Researcher: The target is the alkaline metalloprotease from Arsenophonus: MTFNSKNSDTNTPISQSYGKKEYKTLGGDGNDILCGREEEINYLSGGKGDDTIYGGNKFDVIAGGDGNDKIYSYGGKDTLIGGKGKDLFIYQSINDSLYSSPDTIMDFETGRDKIDISALSKINGNTIEIKQVNCFSQHKNELIVHCNYNESQNLTSSYLMLDHDGDGQADFQINAFGIINPETDLILF

The starting minibinder is: MRKLVEALEDDEVIIKLIRENGDLYLEYAENEDGKFKPLIDGKVSSEKLVDVFRKNPEKIFKIKF

Modeller: All structures and binding effects here are computed predictions, not laboratory measurements.

Researcher: The opening round swaps R to Q at position 54 and F to S at 61, both in the binder's helix. Might this variant bind more poorly?

Modeller: No, predicted binding is similar. Q54 still rests against target Y43, losing both a salt bridge to target E22 and an unfavorable closeness to target K24, changes that may cancel. S61 gives up contact with target F59. The starting design remains the parent sequence.

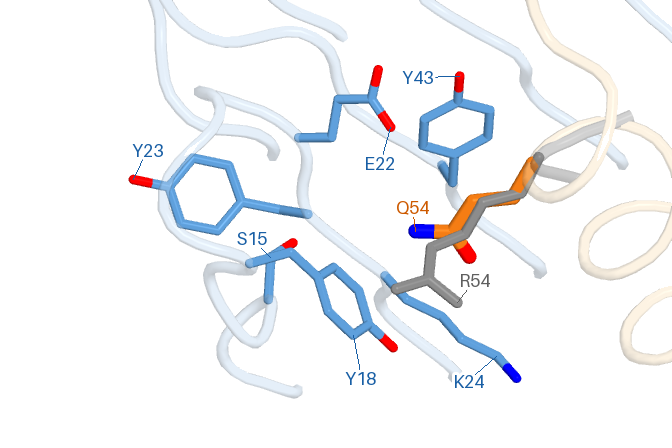
R to Q at position 54 near target E22, K24 and Y43, with the old side chain gray, the new orange and target residues blue. Only one of the repeated predictions is pictured each time, with dashes for its possible hydrogen bonds; the text counts only contacts that most of the models share.

Researcher: Would I to E at position 18, in the second strand, together with F to E at 61, hurt binding?

Modeller: No, it should actually help, and this becomes the parent sequence. Position 18 makes no lasting contact either way, and E61 lets go of target F59. Elsewhere, binder L4 meets target L155 and binder V50 meets target V61. Neither swap can be credited alone.

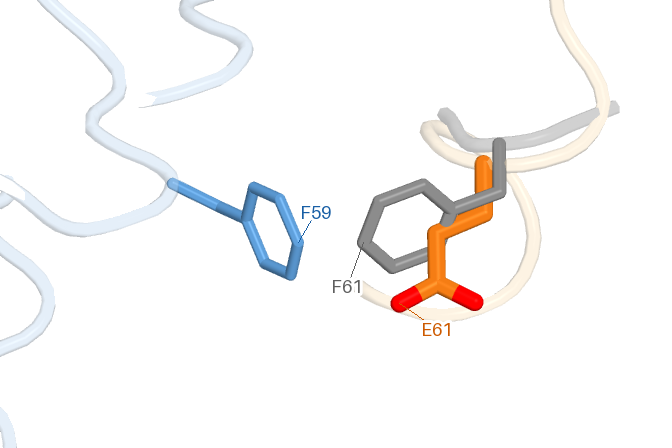
F to E at position 61, beside target F59.

Researcher: Do G to N at position 22 and I to L at 63, both in loops, strengthen the hold?

Modeller: No, predicted binding weakens. N22 leans on target K84, which glycine only grazes. L63 keeps target M106 but loses target F177. That lost hydrophobic contact may matter, though the swaps aren't separated.

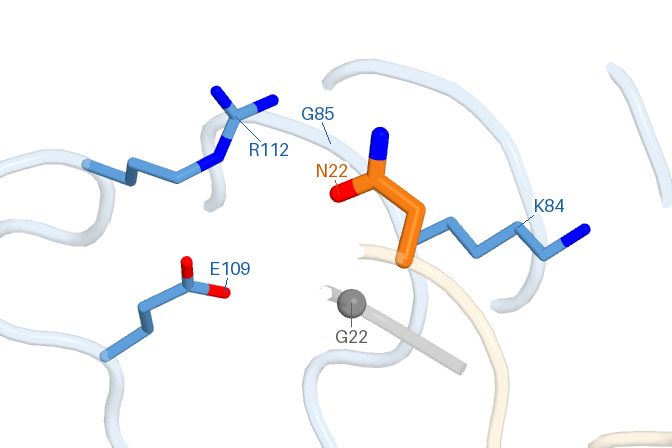
G to N at position 22, near target K84, E109 and R112.

Researcher: Might F to W at helix position 53 be expected to bind more poorly?

Modeller: Yes, poorer binding is expected. Phenylalanine sits against target V61 and I81, whereas tryptophan only brushes target Y43 and V61. The larger ring probably cannot settle into that hydrophobic patch.

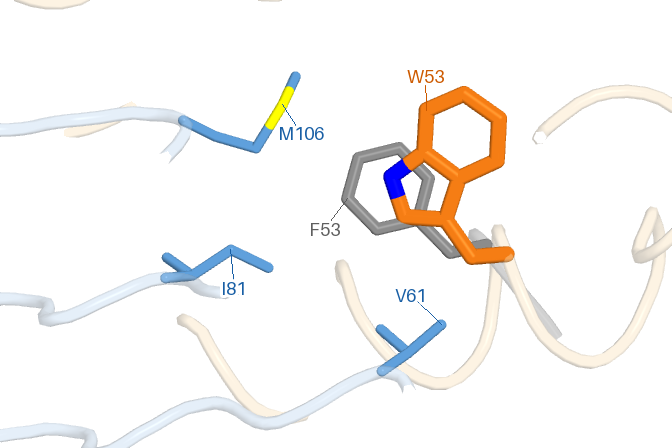
F to W at position 53, with target V61, I81 and M106.

Researcher: Would E to P at position 27, in the third strand, hurt?

Modeller: Yes, it's predicted to hurt. Glutamate has no stable target contact, and proline just skims target L155. The binder shifts, reaching target Q153 and A63, but its L4, V5 and E6 lose their contacts with target L155 and M106. Proline lacks a backbone NH and may distort the sheet.

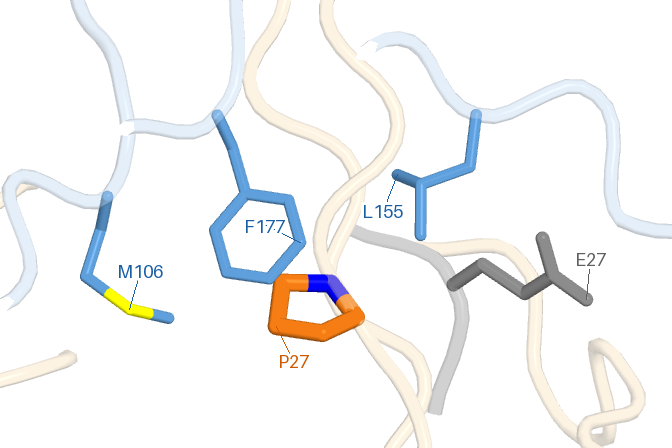
E to P at position 27 near target M106, L155 and F177, with the old binder overlaid on the new pose.

Researcher: Does V to W at helix position 50 tighten the grip?

Modeller: No, the modelled grip loosens. Valine touches target Y43 and V61. Tryptophan spreads further, including to target L26 and A63, and hydrogen-bonds to the target backbone at L44 and V61. Yet binder S46 loses its bond to target S45, and binder E6 leaves target M106. The bulk seems to disturb the surrounding fit.

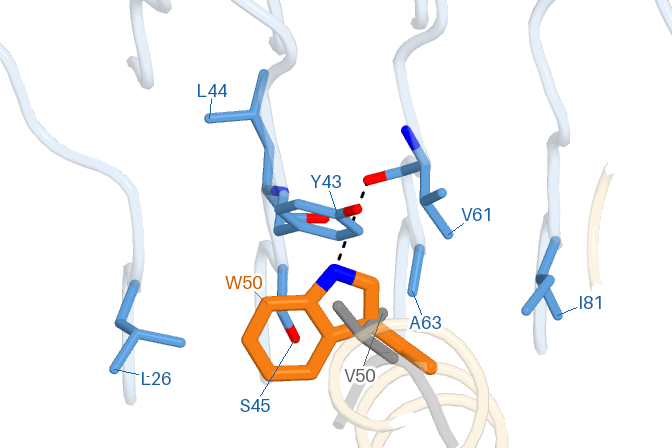
V to W at position 50, among target L26, Y43, L44, V61 and A63.

Researcher: Might F to L at position 65, the binder's tail, give poorer binding?

Modeller: Yes, that's the prediction. Both residues touch target S157, N175, A176 and F177, although binder L4 now loses target L155. A flat aromatic ring may cover this surface better than leucine does.

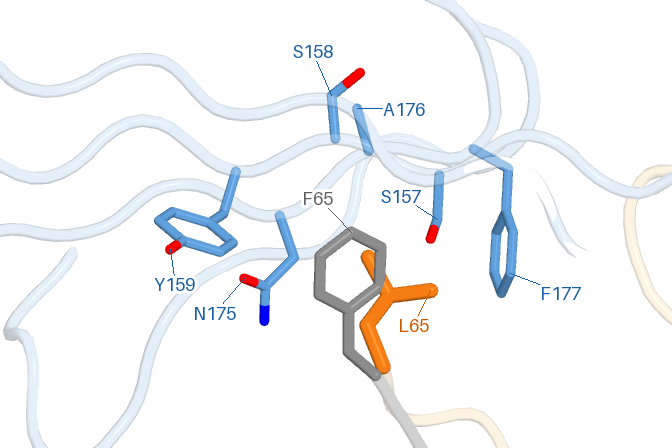
F to L at position 65, with target S157, N175, A176 and F177.

Researcher: Would V to I at position 50 hurt how the binder sticks?

Modeller: No, likely no real effect. Isoleucine keeps target Y43 and V61 and adds A63. The site apparently accepts a little extra bulk without rewarding it, so valine stays.

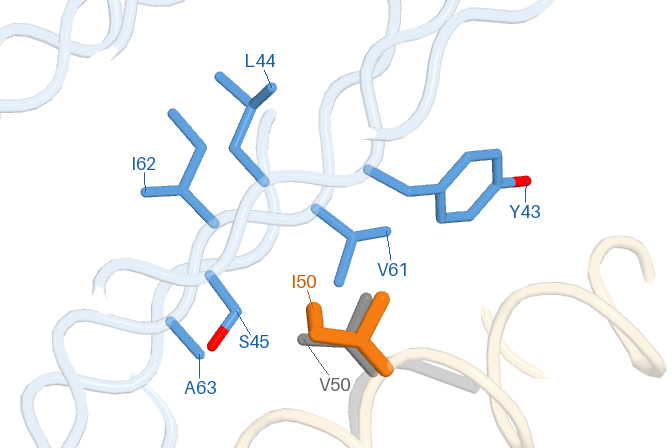
V to I at position 50, with target Y43, V61 and A63.

Researcher: Does S to I at helix position 46 strengthen binding?

Modeller: No, it's predicted to weaken. Serine's hydrogen bond to target S45 gives way to nonpolar contact with target A63 and G65, and binder R54 loses its salt bridge to target E22. The added packing seems a poor trade for the hydroxyl.

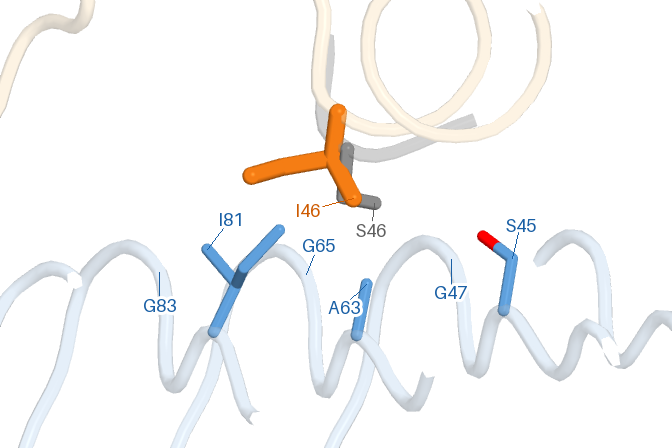
S to I at position 46, near target S45, A63 and G65.

Researcher: Might G to D at loop position 22 bind more poorly?

Modeller: No, binding should be similar. Aspartate lies against target K84 and forms a salt bridge with target R112. Exposed salt bridges compete with water and often add little. Glycine stays.

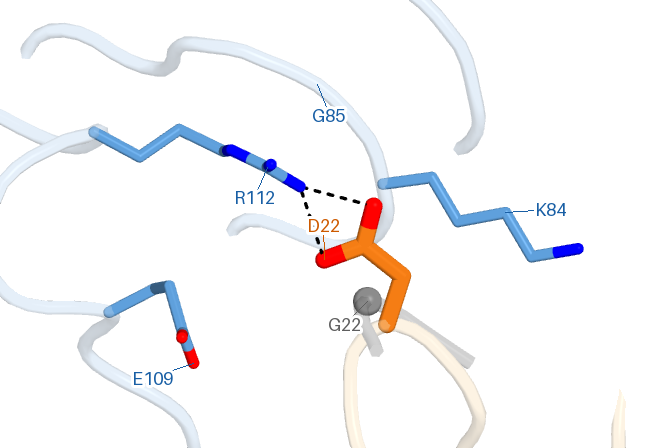
G to D at position 22, near target K84 and R112.

Researcher: Would S to V at position 46 hurt?

Modeller: Yes, it's predicted to hurt badly, and the binder can't be placed reliably. Like isoleucine, valine is branched near the backbone and cannot replace the hydrogen bond to target S45, suggesting this spot needs something small and polar.

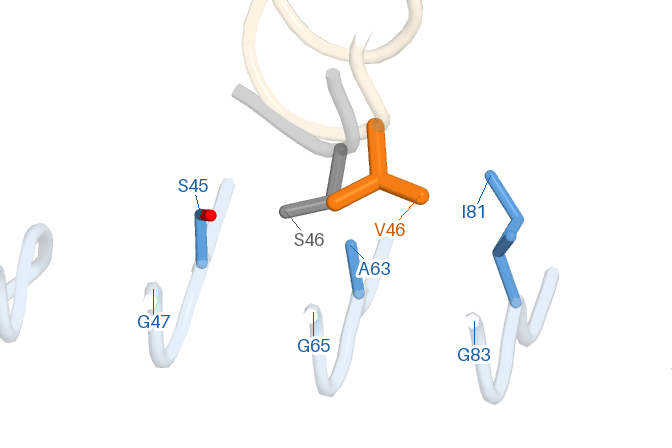
S to V at position 46, near target S45, G47 and A63.

Researcher: Does D to W at position 23, in the third strand, strengthen the hold?

Modeller: No, predicted binding falls sharply, with no trustworthy arrangement to inspect. Aspartate forms a salt bridge with target K84. Losing that charge, adding a bulky ring, or both could be responsible.

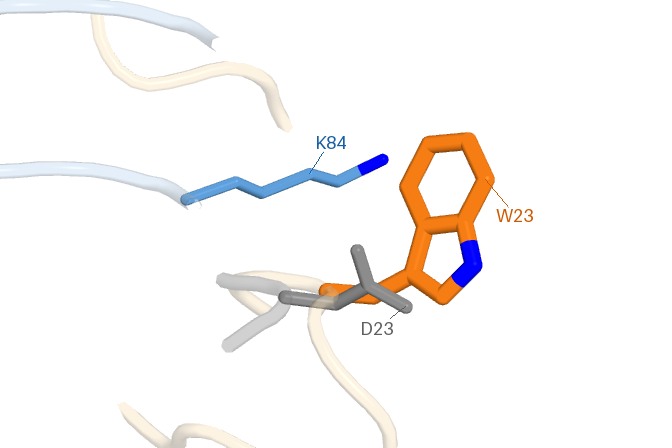
D to W at position 23, beside target K84.

Researcher: Might D to E at helix position 51 bind more poorly?

Modeller: No, similar binding is expected. Either acid pairs with target K24, so charge probably matters more than length, although binder E6 slips off target M106. The parent sequence is unchanged.

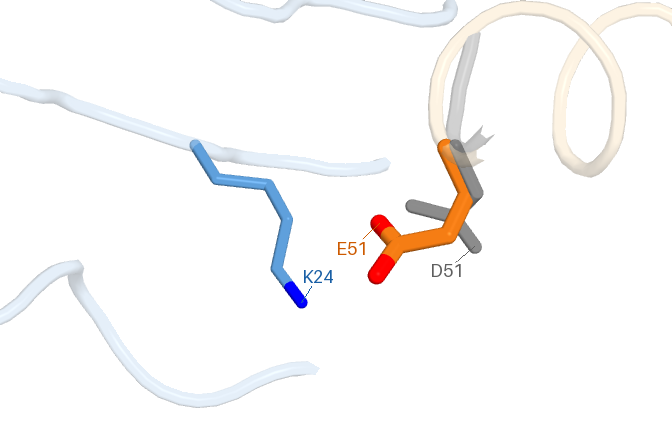
D to E at position 51, beside target K24.

Researcher: Would E to Q at position 6, in the first strand, hurt?

Modeller: No, it should help greatly, and this becomes the parent sequence. Glutamate touches target M106, while glutamine also reaches target F177. Binder F53 trades target V61 for M106, and binder V50 gains target A63. A neutral amide is probably easier to bury against these hydrophobic residues than a charge.

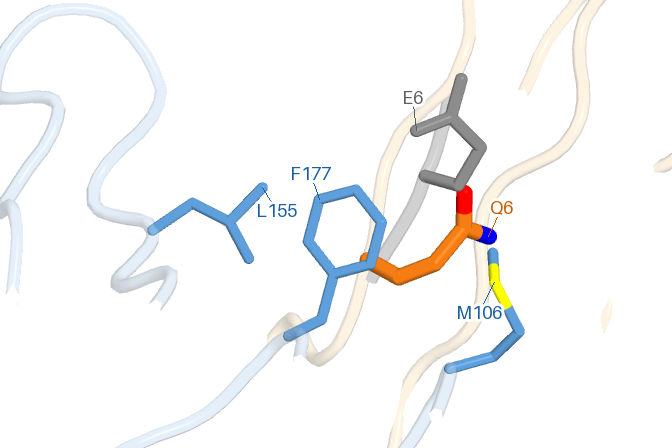
E to Q at position 6, with target M106, L155 and F177.

Researcher: Does E to K at position 27 improve the grip?

Modeller: No, predicted binding gets weaker. Neither side chain holds a target contact, so the cause is unclear. Elsewhere, binder F53 moves from target M106 back to V61. With proline also unfavorable, glutamate may help indirectly, through the fold or overall charge.

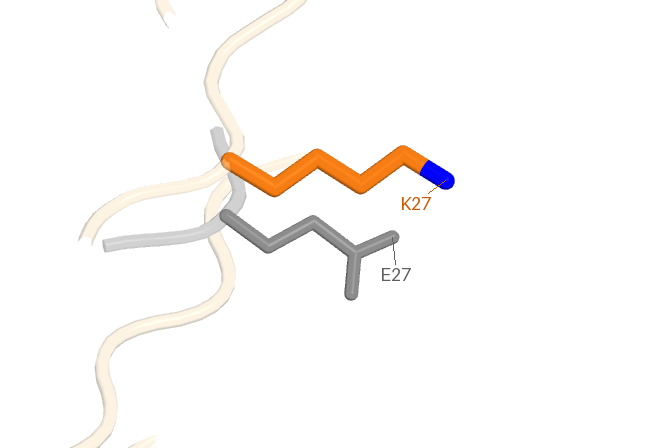
E to K at position 27, with no target residue close enough to draw.

Researcher: Might P to Q at helix position 57 bind more poorly?

Modeller: No, it should bind better, and it joins the parent sequence. Proline makes no lasting contact. Glutamine hydrogen-bonds to target Y43 and the backbone of target F59, and lies against target V61. Binder E61 also gains a backbone hydrogen bond to target K77. The amide seems well matched to these polar partners, and removing proline may steady the helix.

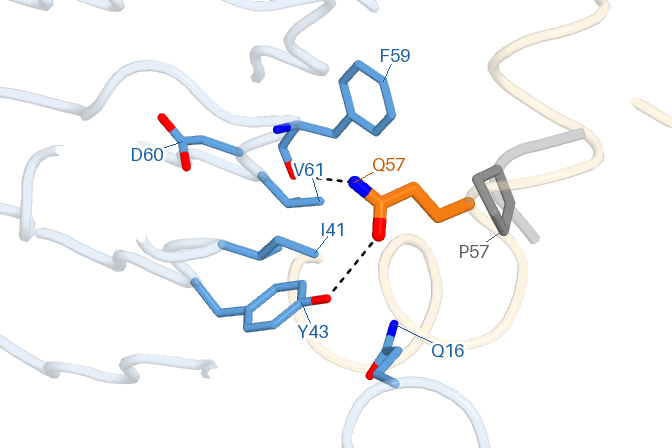
P to Q at position 57, with target Y43, F59 and V61.

Researcher: Would N to D at loop position 21 hurt?

Modeller: No, likely no real effect. Both only graze target K84, so the new charge apparently finds no firm partner. Asparagine stays.

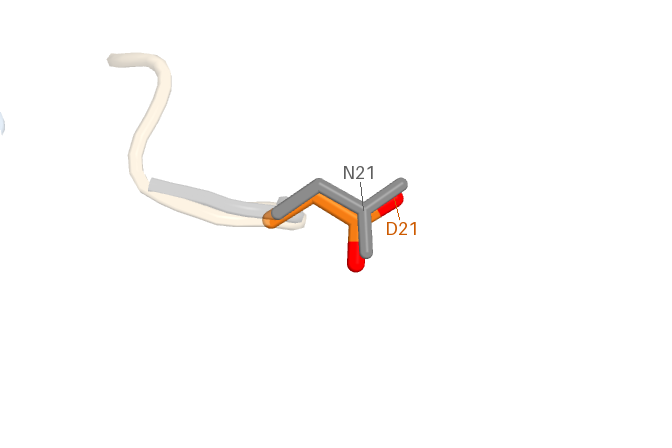
N to D at position 21, with no target residue near enough to show.

Researcher: Does L to R at position 24, in the third strand, strengthen binding?

Modeller: No, predicted binding is far weaker, and the binder's placement becomes uncertain. Leucine only lightly contacts target I81, G83 and D107. It may chiefly support the binder's hydrophobic core, where a charge would be costly.

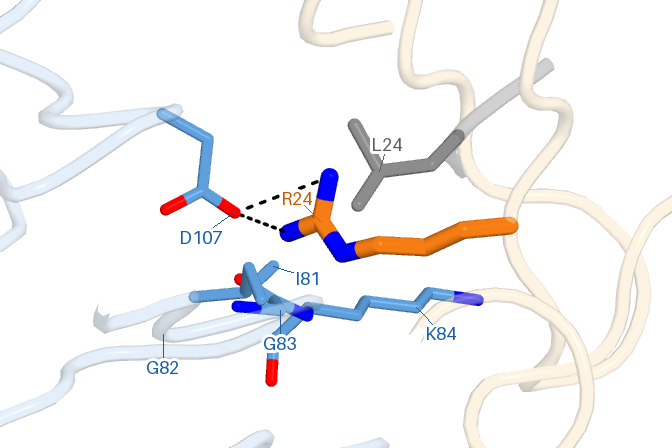
L to R at position 24, near target I81, G83 and D107.

Researcher: Which design is best overall?

Modeller: The one carrying E to Q at 6, I to E at 18, P to Q at 57 and F to E at 61. It is predicted to bind far better than the start, with a confidently modelled interface: MRKLVQALEDDEVIIKLERENGDLYLEYAENEDGKFKPLIDGKVSSEKLVDVFRKNQEKIEKIKF

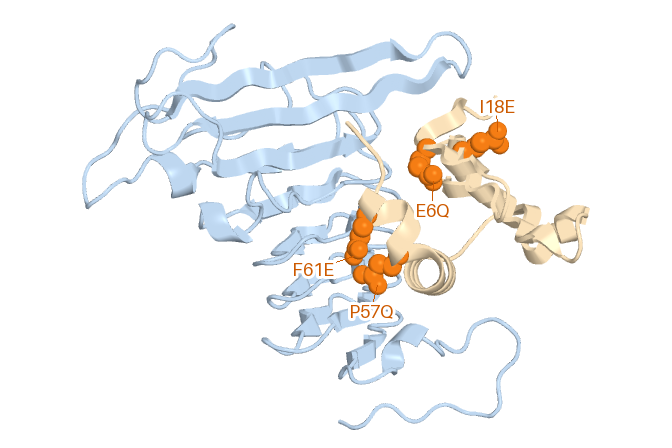
The final complex, with the target pale blue, the binder pale orange and changed side chains as orange spheres.

Researcher: What does this target want from a binder?

Modeller: The predictions favor well-fitted hydrophobic groups: binder valine or isoleucine at 50 against target Y43, V61 and A63, phenylalanine at 53 against target I81 and M106, and phenylalanine at 65 against target F177. Around them, they favor neutral polar residues: binder Q6 beside target M106 and F177, S46 bonded to target S45, and Q57 bonded to target Y43 and F59. Salt bridges join binder D23 to target K84, an acid at 51 to target K24, and binder R19, never varied, to target D107 and E109.

They disfavor tryptophan at binder positions 23, 50 and 53, branched hydrophobic residues at 46, leucine at 65, arginine at 24, and proline or lysine at 27. Extra contacts appear to help only when the surrounding fit survives.